# Designing a minibinder against a DNA repair methyltransferase

The target is methylated-DNA--[protein]-cysteine S-methyltransferase from Desulfosarcina, or possibly one domain of it.

Target sequence: MNRYRIVETAFGHAALAFSVEPFRLLEVKLPQADIDSLCQPFDSLCWQIDAHHPAVASIAASLIRYFDGEPIDIPWPVMDFSRFTPSQQAVYRTVATIPYGETASYGQVARMAGFPRAARFVGTTMANNRYPVFIPCHRVIRSDGSPGGFGGGEPLKKRMLALESESAAG

Starting binder: MPYTLEELQEIFDEIAAMDDPDYAKDFFESVADMDPEEILLYMQFPAEELEMDPDDEIARREYDFLAALYEYKQAQ

Co-folded model of the target and the binder:
Amino acid sequence: MNRYRIVETAFGHAALAFSVEPFRLLEVKLPQADIDSLCQPFDSLCWQIDAHHPAVASIAASLIRYFDGEPIDIPWPVMDFSRFTPSQQAVYRTVATIPYGETASYGQVARMAGFPRAARFVGTTMANNRYPVFIPCHRVIRSDGSPGGFGGGEPLKKRMLALESESAAG
Amino acid sequence: MPYTLEELQEIFDEIAAMDDPDYAKDFFESVADMDPEEILLYMQFPAEELEMDPDDEIARREYDFLAALYEYKQAQ
């Protein structure tokens, strides 16, 4: 049965979509100001709100800590990458190695993933990321230092990069 | 019938017209020296992008260009 939880963060309302028995994280929704827009997709699918499952509570606490400026661990055991191609999985695993407070270009990620001439594929794979924050696609930027695209919008990407830069310095 | 150089130029010009000119230039430069085996390997990426979004016009043009480039290189 599919469920979701709202997570109140310093950057706004986020959400975690998950299944139970077994527990699987299905999607992370990035923070936004409008809670009704955040909930509507789940409510239209008749998903149930469940704030109390122990595993989602742990992941929600991590998400809250991230937006308070703390580095967090990736909850690999509950994530499902089996619907992604081997090439997409290689990109996500590569992006996961970018340290908190650091960045890499799309081309650097392509080279590290084993496909040096596929930088656009890295970009489209980032756009398909179901686990933003945990798989840190916001740390992938253009080689000229400009942020590039982001599912939560460029202003949120810049705020997240600034958060990490300020926290790493401190 | 293998593609002519003119036909390849027309395909490239279509990509450039759809995209940021810097992107189109970078794409062409990144693929122009590929041998046929490399072209086949890299065709998988726009193919996968089209599976993710069938309306991805950039991926469609990249795929078509790589297919044409493959035929051109095979004729050389």

The site includes the target's helical residues Q88, Y106, R120, F121 and T124, and its loop residues F115, R117, R142 and S143. The binder has 76 residues, so higher numbers always belong to the target. All structures and binding outcomes here come from computation, and none has been measured.

## 1. What happens with Y to L at position 23, K to M at 25 and I to A at 58?

The binder is predicted to bind better, and all three edits are kept. In loop position 23, tyrosine lies against the target's R120, whereas leucine rests on Y106 and G123. Position 25 has no lasting contact either way, and the small A58 gives up isoleucine's contact with R120. The pose shifts, letting the binder's D19 and D22 pair with R120 and R142. No edit can be credited alone.

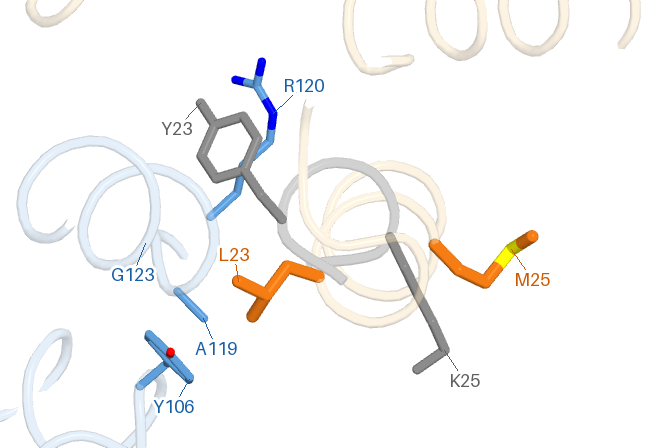
Y to L at 23 and K to M at 25 near target Y106, A119, R120 and G123, with old side chains gray (laid onto the new pose), new ones orange and target residues blue. These views use one predicted model apiece and draw its polar contacts as dashes; some don't hold up in repeat predictions, and the text doesn't count them.

## 2. What about E to Y at position 38 with F to Y at 45?

This pair is predicted to bind far worse and is dropped. Both positions lie in helix 3, where E38 forms a salt bridge with the target's R117 and F45 nestles among S87, F115, A118 and F121. The variant has no reliable pose. Losing the charge pair or adding a hydroxyl to a largely nonpolar patch could each be responsible.

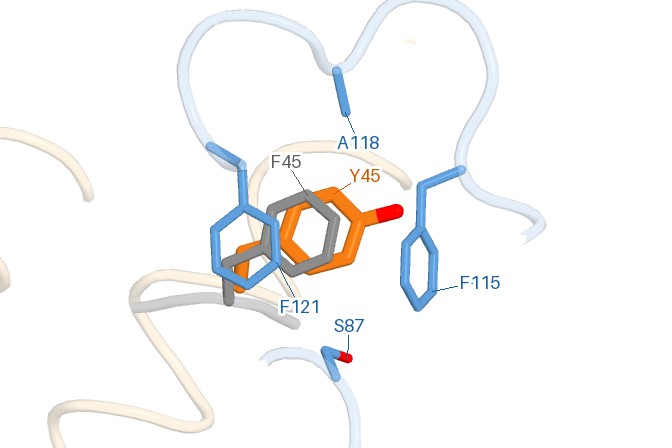
F to Y at 45, with target S87, F115, A118 and F121.

## 3. How do A to Y at position 16, S to W at 30 and E to D at 49 fare?

Predicted binding is far worse, so none is kept. Beforehand, A16 in helix 1 only grazes the target's R120, S30 in helix 2 makes a backbone hydrogen bond with R117, and E49 brushes T85, Q88 and F121. Two large rings might crowd the interface, but without a dependable pose the cause stays open.

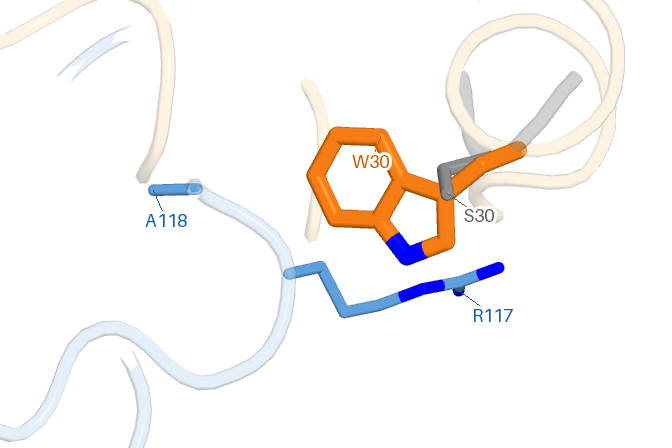
S to W at 30, laid onto the earlier pose, beside target R117 and A118.

## 4. What does F to D at position 45 do alone?

The variant is predicted to bind far worse and is discarded. It cannot be placed on the target with confidence. Aspartate is short and charged, so it probably cannot replace the ring's nonpolar contact with the target's F115, A118 and F121, and would be costly to bury there.

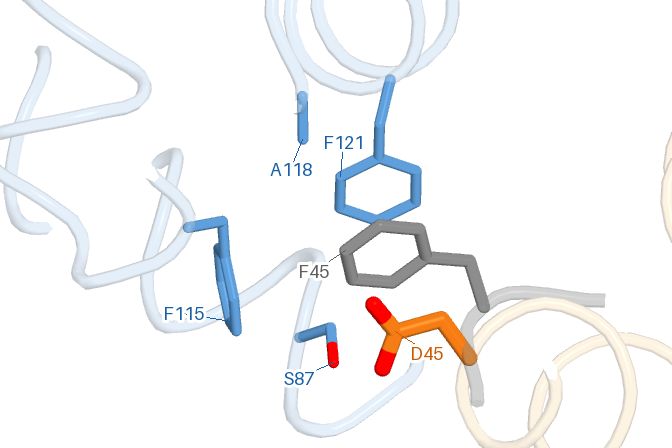
F to D at 45, laid onto the earlier pose, with target S87, F115, A118 and F121.

## 5. What follows from F to D at position 27 and A to V at 32?

The result is predicted to bind better and becomes the best design so far. Loop residue 27 loses its contact with the target's R120, and position 32 in helix 2 has no steady contact before or after. The pose moves, and the binder's D22 trades its salt bridge with R142 for hydrogen bonds to S143. Any benefit therefore seems indirect.

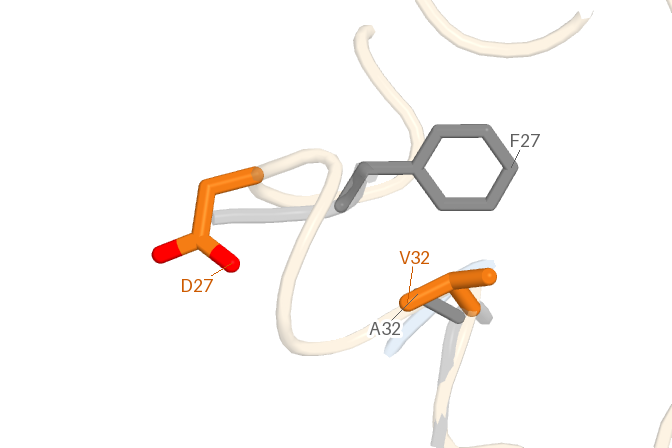
F to D at 27 and A to V at 32, with the old binder laid onto the new pose and no target residue near enough to draw.

## 6. What about A to I at position 58?

Restoring isoleucine is predicted to bind better, and it stays. By now A58 in helix 4 touches the target's R120, as does its replacement, but the larger side chain probably covers more of arginine's hydrocarbon stem. Elsewhere, the binder's Q44 gains a hydrogen bond to S87, while E62 loses a salt bridge with R120. In hindsight, trial 1 may have improved despite its alanine.

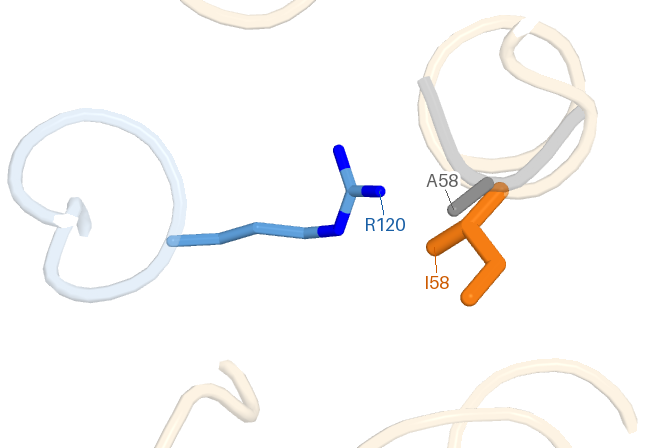
A to I at 58, beside target R120.

## 7. How do P to A at position 46 and E to Y at 62 fare?

Together they are predicted to bind better, and both carry forward. In helix 4, E62 scarcely reaches the target's R120, whereas Y62 lies against it, as aromatic rings often do with arginine. Position 46 makes no steady contact, though removing proline may stabilize helix 3. The binder's M25 also gains contact with R117, and E48 and M52 with Q88. Either edit could account for the gain.

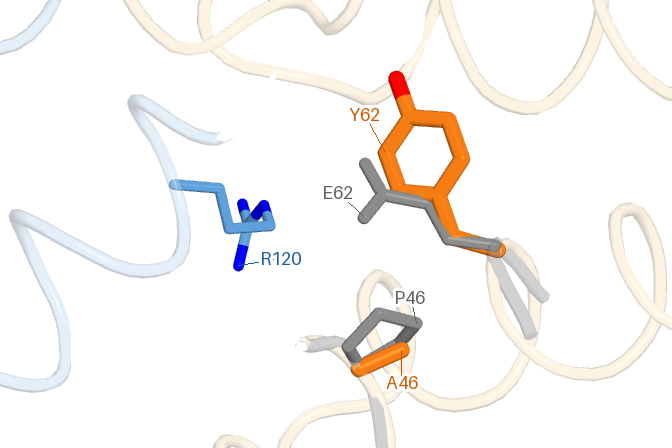
E to Y at 62 and P to A at 46, with target R120.

## 8. What happens with M to E at position 25 and I to R at 58?

This variant is predicted to bind far worse and is set aside. M25 rests on the target's R117, but E25 only skims R117, A118 and R120. R58 puts a positive charge near the positive R120, and the binder's Y62 loses its contact there. Repulsion and lost packing are both plausible causes.

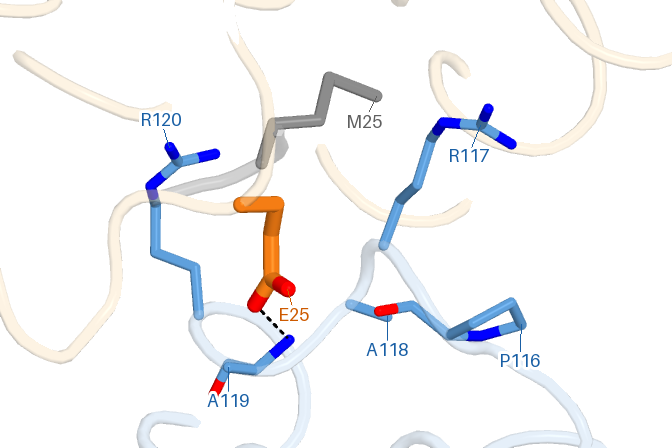
M to E at 25, near target P116, R117, A118, A119 and R120.

## 9. What does F to L at position 45 do?

With leucine, the binder is predicted to bind better, making this the best design so far. L45 keeps the target's F115 and F121 while giving up S87 and A118, and the binder's L41 and Y42 now reach F115 too. Leucine is nonpolar, unlike the aspartate and the tyrosine hydroxyl tried earlier, and its smaller size may let its neighbors settle closer.

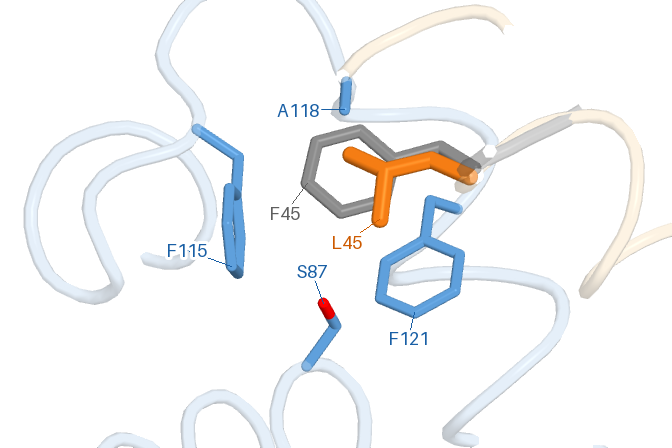
F to L at 45, with target S87, F115, A118 and F121.

## 10. What about L to F at position 23, M to L at 34 and E to A at 48?

The three are predicted to bind far worse and are dropped. F23 and L34 keep their predecessors' target partners, but A48 in helix 3 cannot make glutamate's hydrogen bonds to T85 and Q88. The binder's S30 and E38 also lose their polar links to R117. These losses may explain the decline, though no edit is tested separately.

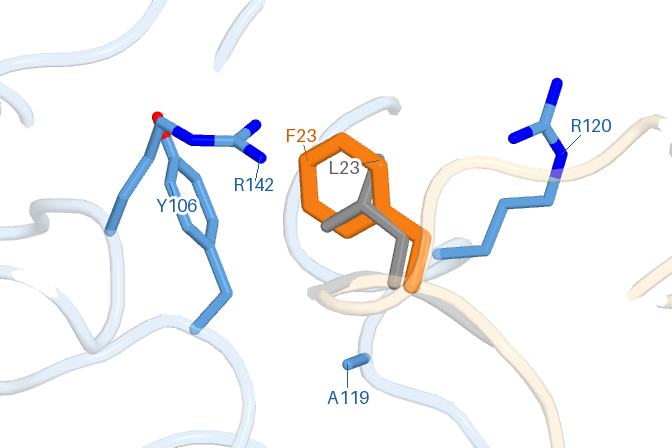
L to F at 23, with target Y106, A119, R120 and R142.

## 11. How does D to Y at position 20 fare?

Tyrosine is predicted to bind worse, so aspartate stays. In the binder's loop, D20 forms a salt bridge with the target's R142, while Y20 merely leans on it. Charge pairing appears to be worth more here than ring contact.

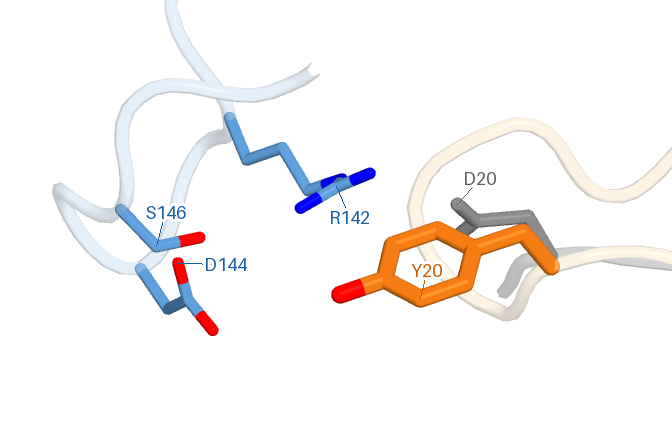
D to Y at 20, near target R142, D144 and S146.

## 12. What does D to A at position 19 do?

Predicted binding is about the same, and the edit is not kept. Alanine loses this loop position's salt bridge with the target's R120, but the binder's E49 forms one instead, which may compensate.

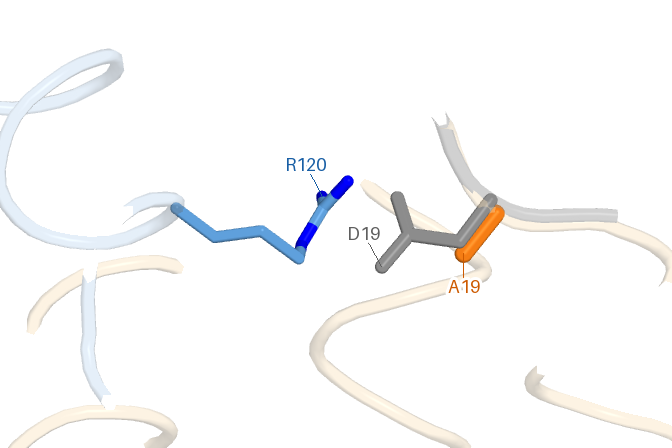
D to A at 19, beside target R120.

## 13. And D to E at position 19?

This too leaves predicted binding essentially unchanged, so D19 remains. The longer glutamate keeps the salt bridge and also lies along the target's R120. The binder's E49 pairs with R120, while S30 loses its hydrogen bond to R117. With neither alanine nor glutamate making much difference, position 19 looks tolerant.

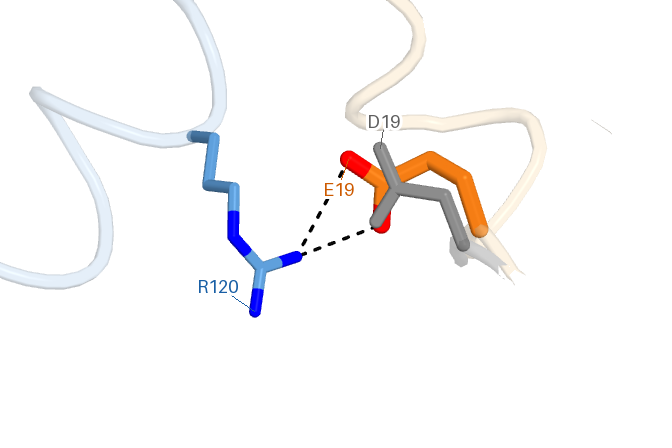
D to E at 19, beside target R120.

## 14. What follows from L to P at position 23 and M to L at 52?

The pair is predicted to bind worse and is not adopted. P23 touches the target's G107 and A119 but loses Y106 and R120. In helix 3, the long, flexible M52 spans Q88, F121, T124, T125 and N128, whereas branched leucine reaches only T124 and N128. Reduced coverage at either position could be the cause.

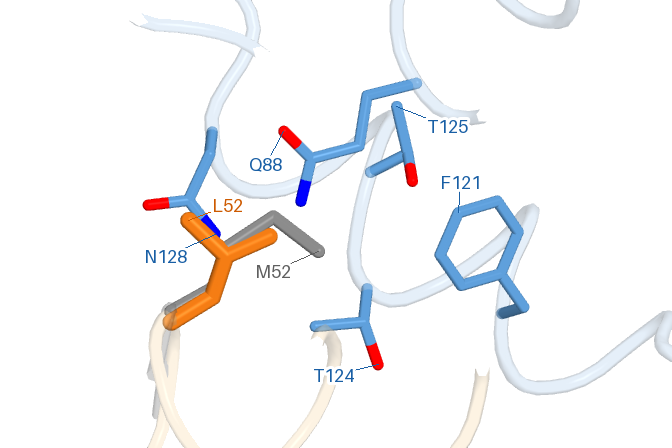
M to L at 52, with target Q88, F121, T124, T125 and N128.

## 15. What about L to Y at position 23 with E to Q at 49?

The variant is predicted to bind about as well as the best design so far, which stays. Y23 meets the same target residues as leucine: Y106, A119 and R120. Q49 loses contact with R120 but keeps F121 and T124. Unless the edits offset each other, position 23 accepts a ring and position 49 needs no charge.

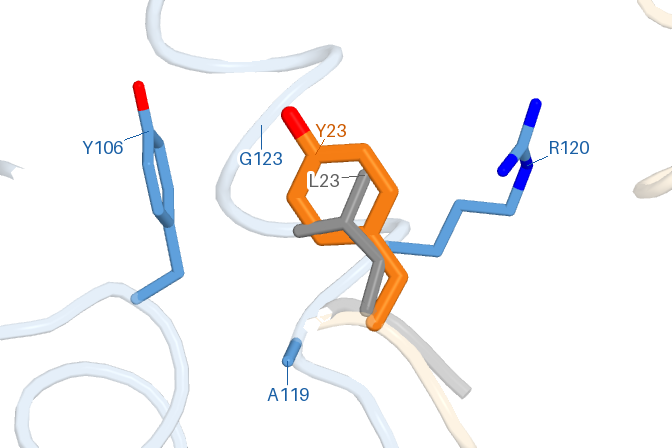
L to Y at 23, with target Y106, A119, R120 and G123.

## Which design comes out best?

The design from trial 9 is the best overall, and is predicted to bind far better than the start. It carries L23, M25, D27, V32, L45, A46 and Y62, with the original I58 restored.

Final binder: MPYTLEELQEIFDEIAAMDDPDLAMDDFESVVDMDPEEILLYMQLAAEELEMDPDDEIARRYYDFLAALYEYKQAQ

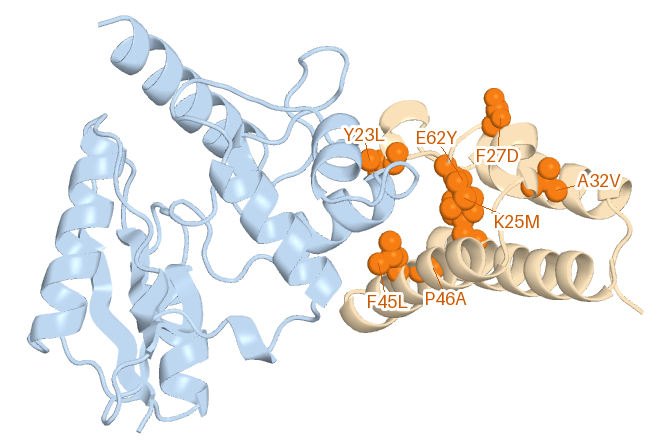
The final complex, with the target pale blue, the binder pale orange and side chains that differ from the start as orange spheres.

## What does this target want from a binder?

The predictions favor nonpolar packing combined with acidic partners for the target's arginines. Single edits give the clearest evidence: leucine at binder position 45 against F115 and F121, isoleucine at 58 against R120, and aspartate at 20 opposite R142.

Other modelled contacts are less directly tested. Binder residues M25, D26, S30, M34, E38 and Y42 surround R117, D56 pairs with R120, and D22 hydrogen-bonds to S143. The predictions also favor keeping a sizable side chain at 23 against Y106, glutamate at 48 for T85 and Q88, and methionine at 52 across the target's helical face. Position 19 allows more freedom.

They argue against aspartate at 45 and against trading the acid at 20 for tyrosine. More tentatively, since these edits come in combinations, they disfavor a positive charge near R120, proline at 23, and bulky rings at 30 or 38 beside R117.